The starting design was an antibody Fv set against the eL8/eL30/eS12/Gadd45 domain-containing ribosomal protein from Pleistophoridae. Its heavy chain (HC) lay along a helix near the target's C terminus and the loop leading into it, while its light chain (LC) reached across to an N-terminal segment. All structures and outcomes described here were computed, and none was measured in an experiment.

Target sequence: MTEQVYAPIIDDTFTLKDAITQVLKISSSNNKLKCGIRQVTKTLLRSDAKMVFISKEIDDKYRAVVVGLSKKSGVPVVVIESGDELADMAQLGRTTLADVKKMPKCSAVAVTDFVKHSVGRTYIEQMMSKGKLGMVE

Starting design: VH: EVQLEQSGAELMKPGASVKISCKATGYTDLYFYDEWIKQRPGHSLEWIGEISMTYGDAYYNEKVKGKVTFTADASSNTAYMQLSSLTSEDSAVYYCARTNYDDVYWGQGTTLTVSS VL: DIELTQSPATLSVTPGDSVSLSCRASQSVRIFLHWYQQKSHESPRLLIKYAKTLESGIPSRFSGSGSGTDFTLSINSVETEDFGVYFCQQLGDSSKTFGGGTKLDIK

Co-folded model of the target and the binder:
């Protein structure tokens, strides 16, 4: 899938990265984020995923599995340009005071529950509805 | 032009319930939340919670658990907030606001007075 | 919940003065902070979104700065219509907390 649009906000104050980071932080802080192809696949098979994020750099066979399962379940899949960026956005969701655990780097992430509303979620969904966000069709 | 029109002022007795409405006109985006905010005289704004007709979910401030119920009617583009078991602490102006990532539109406020 | 502490509680100035209003969050909200103005018996008016972005129709004498936990609303050359109460609101977590407000009074 090479046909996606990465549309920044016009005034550069609020970006796609800000939106995704906020969403992932909220889910991670509430133990509602699954990281890694194995965990994402299991989440999709159990129909527990609400949204999936994959790196453009993901191995083609794993991409096919994730996309296929997501399509069957009606789960949106958002494509991120690099695995480093996706891992960075996912790690920003860890905020323990005394015991900070680094999330493993991963090329796929699944949100199982948005937990609560965020402006980031509204941004992502509005851009999806306008066809302006890199999505798997 | 986007407008949020709230129902009129209410004078209620302790123990009663009241339902405040917020009707939006001129709004064209598909994904949004209708927020509810309380302001007692001389106090700051207090976020009560929110409901989305689009997502079908609602989120409440923990401090209002059991006091407040949100509903919505997508066909009339109207959100509702019901307050139960009213006390004098519920006397305030209640605002609705419609938000997405970029826009905020406020209603005019609804004054609730709870008097024994 | 993320708590917002605004200071000072009241600020008395003469028209033409420049002022800065502070909002401090108990934990990082990154850029997710809005500033509102509220005049007596009116709905709040959005001034600044996402810490720094001036809302359409708001005079350029208003500006916002900061990120993370420390935020500032600045008014360059206060005009008489600027008197009122200013609130910050965080959107970094689900509670969407407001600050206690800063009242801007004429001296």
């Amino acid at each position: 899938m090479t046909e996606q649009v990465y549309a920044p906000i016009i005034d550069d104050t609020f970006t796609l990265k800000d939106a995704i980071t906020q969403v992932l932080k909220i889910s991670s802080s509430n133990n509602k984020l699954k990281c890694g192809i194995r965990q994402v696949t299991k989440t999709l098979l159990r129909s527990d995923a609400k949204m999936v994020f994959i790196s453009k750099e993901i191995d083609d066979k794993y991409r096919a599995v994730v996309v296929g399962l997501s399509k069957k379940s009606g789960v949106p899949v958002v494509v991120i340009e690099s695995g480093d960026e996706l891992a960075d956005m996912a790690q920003l969701g860890r905020t323990t005071l005394a015991d900070v655990k680094k999330m493993p780097k991963c090329s796929a992430v699944a949100v199982t529950d948005f937990v609560k509303h965020s402006v980031g979620r509204t941004y992502i969904e509005q851009m999806m509805s306008k066809g302006k966000l890199g999505m798997v069709e | 032009e986007v407008q949020l029109e709230q129902s009129g002022a209410e004078l209620m007795k302790p123990g009663a319930s009241v339902k405040i409405s917020c009707k939006a006109t001129g709004y064209t985006d598909l994904y949004f939340y209708d927020e509810w905010i309380k302001q007692r005289p001389g106090h700051s704004l207090e976020w009560i919670g929110e409901i989305s007709m689009t997502y079908g979910d609602a989120y409440y401030n923990e401090k209002v658990k059991g006091k407040v119920t949100f509903t919505a009617d997508a066909s009339s583009n109207t959100a509702y907030m019901q307050l139960s078991s009213l006390t004098s602490e519920d006397s305030a102006v209640y605002y609705c606001a419609r938000t997405n990532y970029d826009d905020v539109y406020w209603g005019q406020g609804t004054t609730l007075t709870v008097s024994s | 919940d993320i708590e917002l502490t605004q200071s000072p509680a009241t600020l008395s100035v003469t028209p033409g003065d420049s002022v800065s209003l502070s909002c401090r969050a108990s934990q990082s909200v990154r850029i997710f902070l809005h500033w509102y103005q509220q005049k007596s018996h009116e709905s709040p008016r959005l001034l600044i979104k996402y810490a720094k972005t001036l809302e359409s129709g708001i005079p350029s004498r208003f500006s916002g700065s900061g990120s993370g936990t420390d935020f500032t609303l600045s008014i360059n050359s206060v005009e008489t219509e600027d008197f009122g109460v200013y609130f910050c609101q965080q959107l970094g977590d689900s509670s969407k907390t407001f600050g206690g407000g800063t009242k801007l009074d004429i001296k």

Residues are numbered sequentially along each chain, without an antibody numbering scheme. At the centre of the interface, HC Tyr101 rested against target Phe14, Tyr123, Gln126 and Met127, and LC Phe32 also covered Phe14. Salt bridges joined HC Asp57 to target Arg121 and LC Arg30 to target Asp18.

The first mutant, HC L30S, left computed binding about the same. The CDR-H1 leucine had only grazed target Gln126 and Ser129, and serine made no lasting contact, so there was probably little to lose. A hydrogen bond from LC Thr53 to target Thr13 also disappeared. The starting design remained the current lead.

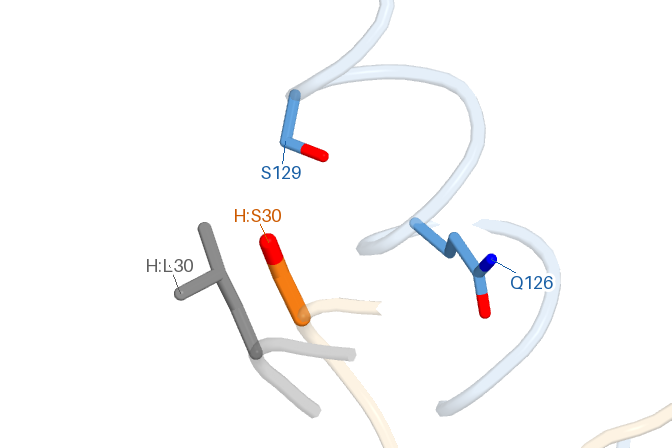
HC L30S beside target Gln126 and Ser129, with the old side chain in gray, the new one in orange and target residues in blue. The close-ups each come from a single predicted structure, whose polar contacts are dashed; the discussion ignores those that don't recur across predictions.

With HC T99N and Y101Q together in CDR-H3, computed binding went down. Thr99 had made no stable contact, whereas Tyr101 had lain against target Phe14 and the helix. The mutant could not be placed reliably, leaving its contacts unknown. Loss of the aromatic ring was a plausible cause, although neither mutation was tested alone.

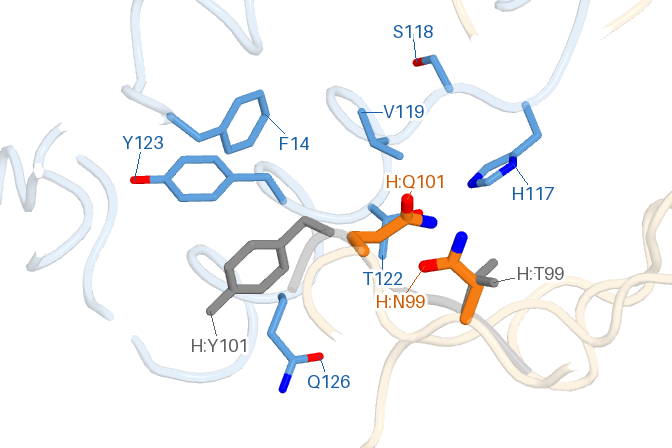
HC Y101Q and T99N laid onto the earlier design's pose, near target Phe14, Val119, Tyr123 and Gln126.

HC L30K made computed binding go up. Lysine only brushed target Gln126, much as leucine had, and LC Lys96 lost its hydrogen bond to target His117, so the contacts did not explain the gain. This mutant became the current lead.

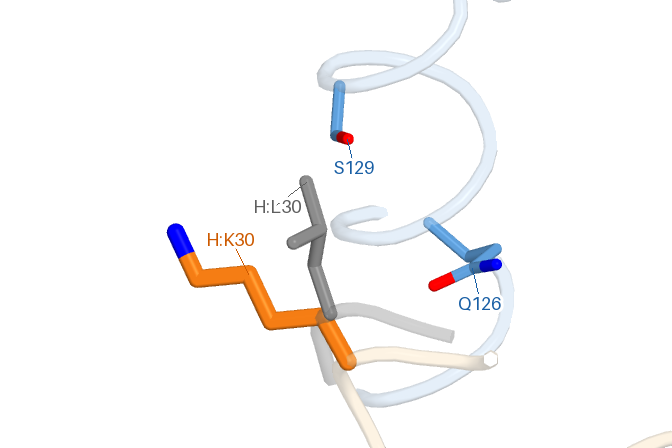
HC L30K with target Gln126 and Ser129.

Adding HC Y31R produced no appreciable change in computed binding. The CDR-H1 tyrosine had lain along target Thr122, Glu125 and Gln126, while arginine, in a shifted pose, hydrogen-bonded to Gln126 through its own backbone. HC Asp29 and Lys30 gained contacts with Gln126, perhaps offsetting packing lost by HC Tyr55 and Tyr59. The mutation was not kept.

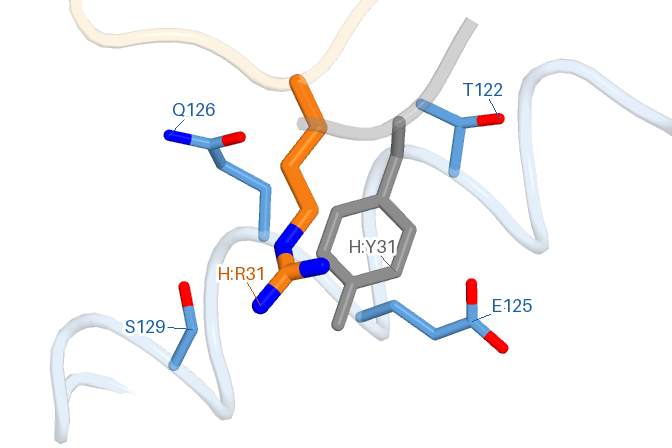
HC Y31R with target Thr122, Glu125, Gln126 and Ser129.

Computed binding held steady with LC R30A. Shortening this CDR-L1 arginine removed its salt bridge to target Asp18 and put nothing in its place. The pair apparently contributed little, as is common when water competes for both charges, and the current lead stood.

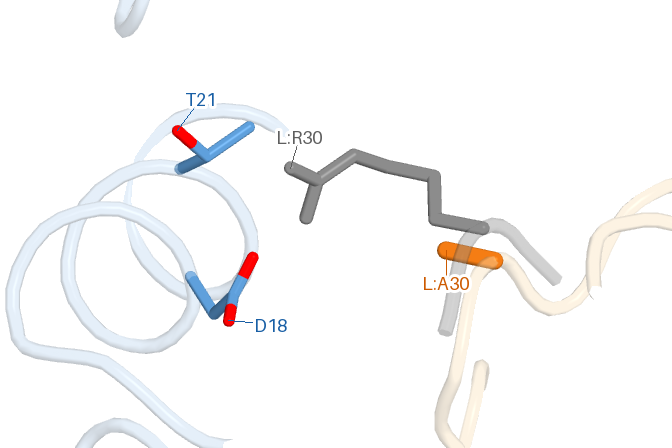
LC R30A with target Asp18 and Thr21.

HC D57Y combined with HC Y101K sent computed binding far down. In the current lead, Asp57 of CDR-H2 had touched target His117, and Tyr101 had packed against target Phe14, Tyr123 and Gln126. No dependable pose emerged for the mutant. A charged lysine would be a poor match for that aromatic patch, but the bulkier residue at 57 may have shared the blame.

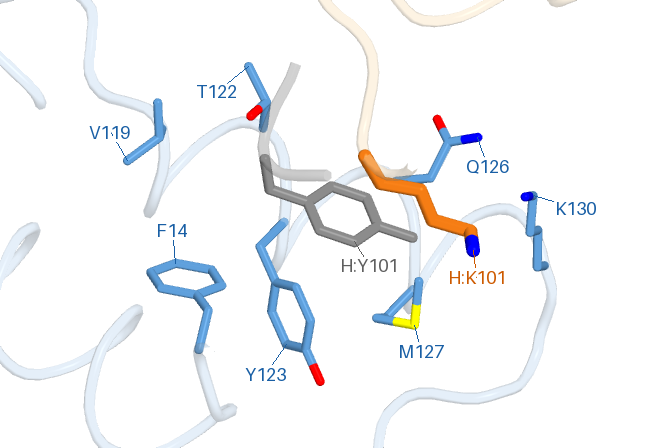
HC Y101K laid onto the earlier design's pose, near target Phe14, Tyr123, Gln126 and Met127.

For LC I31P, computed binding was essentially unchanged. Isoleucine in CDR-L1 had touched target Phe14 and Asp18, and proline retained only Asp18, while HC Tyr59 came away from target Val115. The lost packing seemed dispensable, but proline offered no advantage and was left behind.

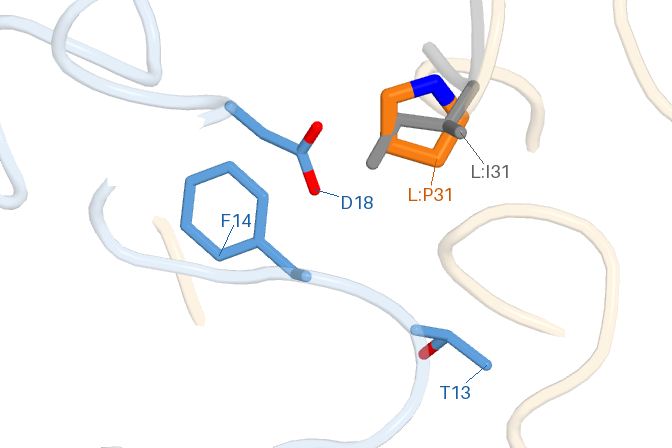
LC I31P with target Thr13, Phe14 and Asp18.

The next mutant paired HC Y101W with LC L91I, and computed binding went up sharply. Tryptophan kept the tyrosine's contacts with target Phe14, Tyr123 and Gln126 and extended to Val119 and Thr122. In CDR-L3, Leu91 had made a backbone hydrogen bond to target Gln22, whereas Ile91 made one to His117 and leaned on Val119. The pose shifted, adding hydrogen bonds from HC Tyr55 to the backbone of target Lys50 and from HC Asp102 to target Gln126. Fuller coverage of the hydrophobic patch was a likely explanation, though the credit could not be divided between the mutations. Both joined HC L30K in the current lead.

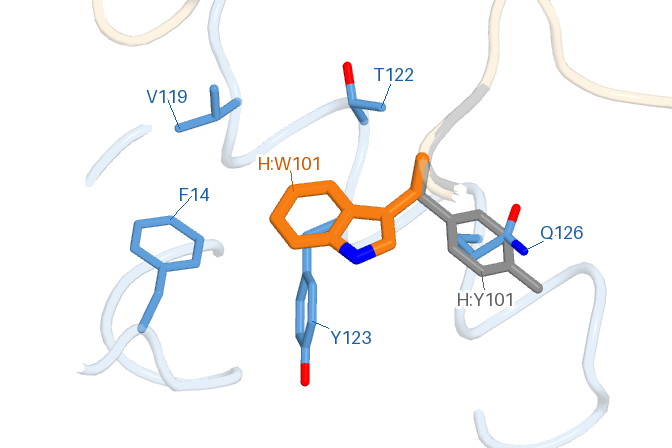
HC Y101W with target Phe14, Val119, Thr122, Tyr123 and Gln126, the old binder laid onto the new pose.

Against this lead, LC I31F left computed binding about level. Isoleucine now only skimmed target Asp11 and Thr13, and phenylalanine settled against Asp12, Thr13 and Phe14. HC Glu50 gained packing on target His117, while HC Tyr55 lost its hydrogen bond to target Lys50. The extra contact brought no net benefit, and the mutation was not retained.

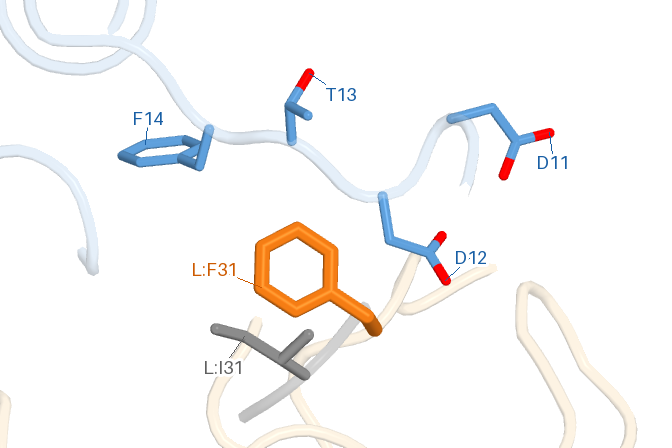
LC I31F with target Asp11, Asp12, Thr13 and Phe14.

HC Y59P made little difference to computed binding. The CDR-H2 tyrosine had rested on target Val115 and Lys116, and proline held neither. LC Ile91 and Ser94 also lost packing nearby. New contacts from HC Trp101, LC Arg30 and LC Ile31 to the target's N-terminal segment may have compensated. The current lead stayed in place.

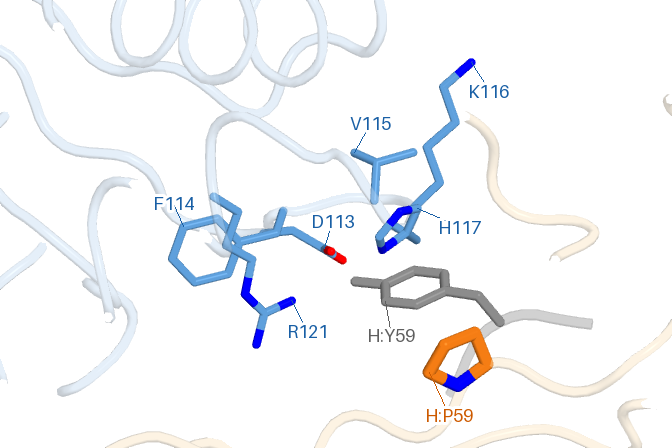
HC Y59P with target Val115, Lys116, His117 and their neighbours.

When HC G56L accompanied LC I31F, computed binding again stayed about where it was. Neither glycine nor leucine at this CDR-H2 position engaged the target, and phenylalanine once more replaced a glancing contact with packing on target Asp12, Thr13 and Phe14. CDR-H1 gained contacts along the helix, while HC Tyr55 let go of target Lys50 and Phe114, suggesting that its hold there was replaceable. Neither mutation was carried forward.

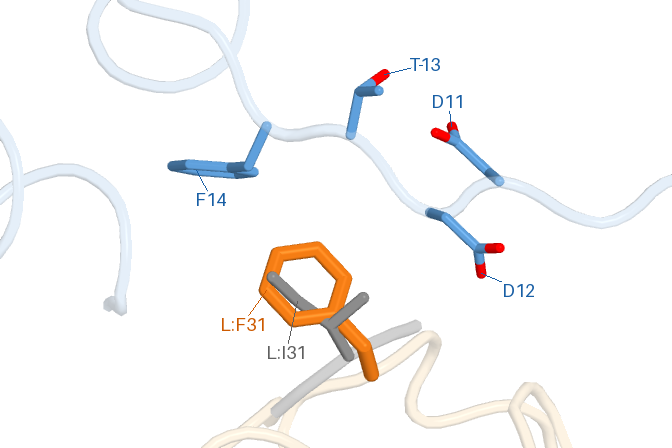
LC I31F in the double mutant, with target Asp11 through Phe14.

Computed binding went down with HC Y33E. This CDR-H1 tyrosine had packed against target Arg121 and hydrogen-bonded to both Arg121 and Glu125. The mutant adopted a different pose, in which glutamate merely grazed target His117, Ser118 and Val119. A neutral hydroxyl can serve partners of either charge, whereas glutamate lacked the ring and may have been repelled by Glu125.

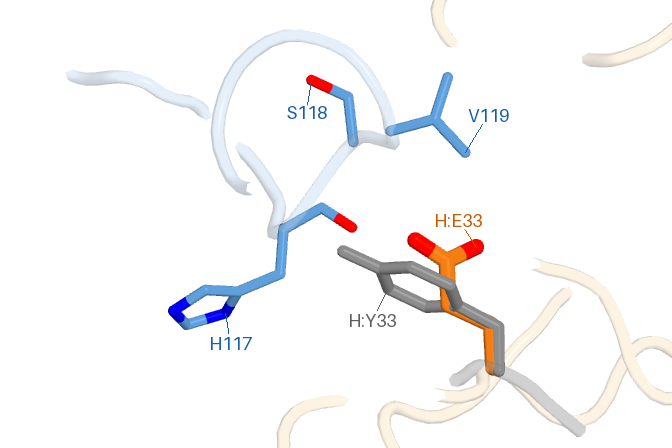
HC Y33E with target His117, Ser118 and Val119, the old binder laid onto the new pose.

HC D57H took computed binding down as well. Aspartate had formed a salt bridge with target Arg121, and histidine instead lay against target Lys50 and Asp113. HC Tyr55 lost its hydrogen bond to Lys50, but earlier mutants had tolerated that. The missing charge at 57 was therefore the likelier cause, even though HC Glu50 picked up a salt bridge to Arg121.

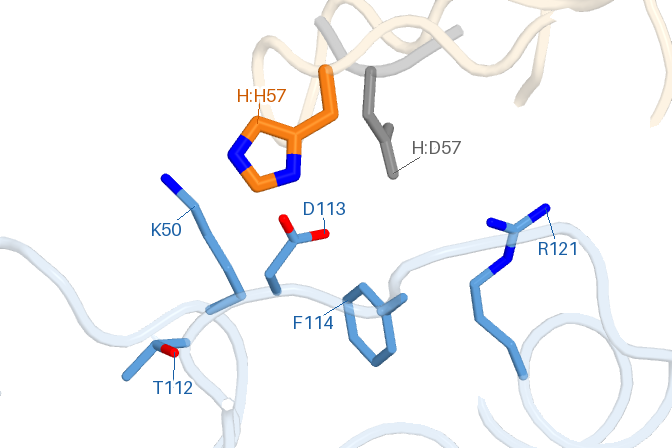
HC D57H with target Lys50, Asp113 and Arg121.

With HC E50S and LC R30K, computed binding hardly moved. Glu50 in CDR-H2 had been in faint contact with target His117, while Arg30 had hydrogen-bonded to the backbone of target Thr13, lain against Phe14 and paired with Asp18. Neither replacement kept a stable contact, although HC Tyr59 gained a hydrogen bond to target Arg121. The arginine again appeared less important than its contacts suggested, and the current lead was unchanged.

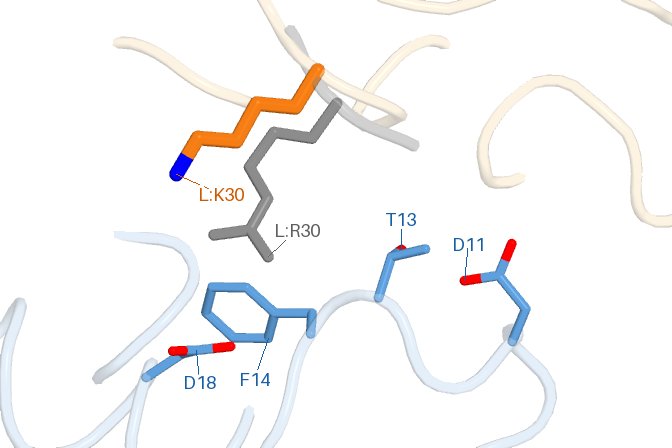
LC R30K with target Asp11, Thr13, Phe14 and Asp18.

The combination of HC D57P and LC D93T drove computed binding far down. Proline gave up the salt bridge to target Arg121, and threonine in CDR-L3 lost a marginal contact with target His117. The pose shifted, and HC Tyr55 left target Lys50 and Phe114. Proline may have distorted CDR-H2 as well as removing its charge, but a contribution from the LC mutation could not be excluded.

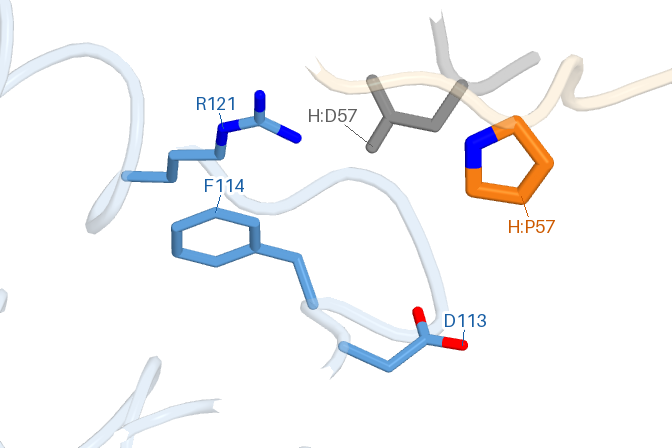
HC D57P with target Asp113, Phe114 and Arg121.

In the mutant carrying HC Y31F and D102H, computed binding went down steeply. Tyr31 had rested on target Glu125 and Met128, and phenylalanine, in a shifted pose, lay along Thr122, Glu125, Gln126 and Ser129. Histidine in CDR-H3 lost the hydrogen bond and packing that Asp102 had made with target Gln126. HC Tyr33 gained other contacts but lost its packing on target Arg121 and its hydrogen bond to Glu125. New packing apparently could not replace these polar interactions, though neither mutation was isolated.

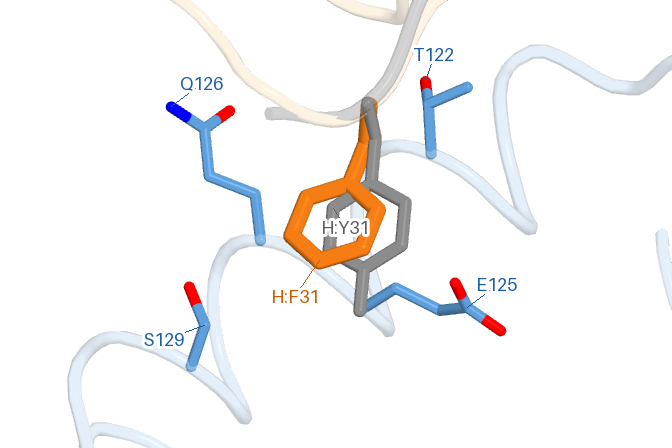
HC Y31F with target Thr122, Glu125, Gln126 and Ser129, the old binder laid onto the new pose.

The best design overall carried HC L30K, HC Y101W and LC L91I. Its computed binding was far above that of the starting design, and its interface was predicted with confidence.

Final design: VH: EVQLEQSGAELMKPGASVKISCKATGYTDKYFYDEWIKQRPGHSLEWIGEISMTYGDAYYNEKVKGKVTFTADASSNTAYMQLSSLTSEDSAVYYCARTNWDDVYWGQGTTLTVSS VL: DIELTQSPATLSVTPGDSVSLSCRASQSVRIFLHWYQQKSHESPRLLIKYAKTLESGIPSRFSGSGSGTDFTLSINSVETEDFGVYFCQQIGDSSKTFGGGTKLDIK

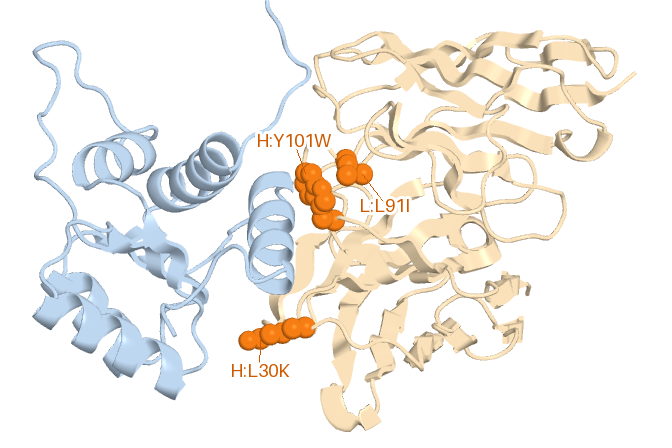
The whole final complex, with the target in pale blue, the binder in pale orange and the side chains that differ from the start as orange spheres.

Taken together, the predictions favored a large aromatic side chain at HC 101, spanning target Phe14, Val119, Thr122, Tyr123 and Gln126. The strongest arrangement paired tryptophan there with isoleucine at LC 91, beside Val119. Around that core they favored polar partners for the target helix: aspartate at HC 57 for Arg121, tyrosine at HC 33 for Arg121 and Glu125 and, less certainly, aspartate at HC 102 for Gln126. Lysine was preferred at HC 30, for no evident structural reason. LC 30 and 31 and HC 50, 56 and 59 tolerated the substitutions tried, without gain. The changes to avoid, by predicted binding, were an acid at HC 33, loss of the acid at HC 57 and, on the evidence of double mutants only, glutamine or lysine at HC 101 and the pairing of HC Y31F with D102H.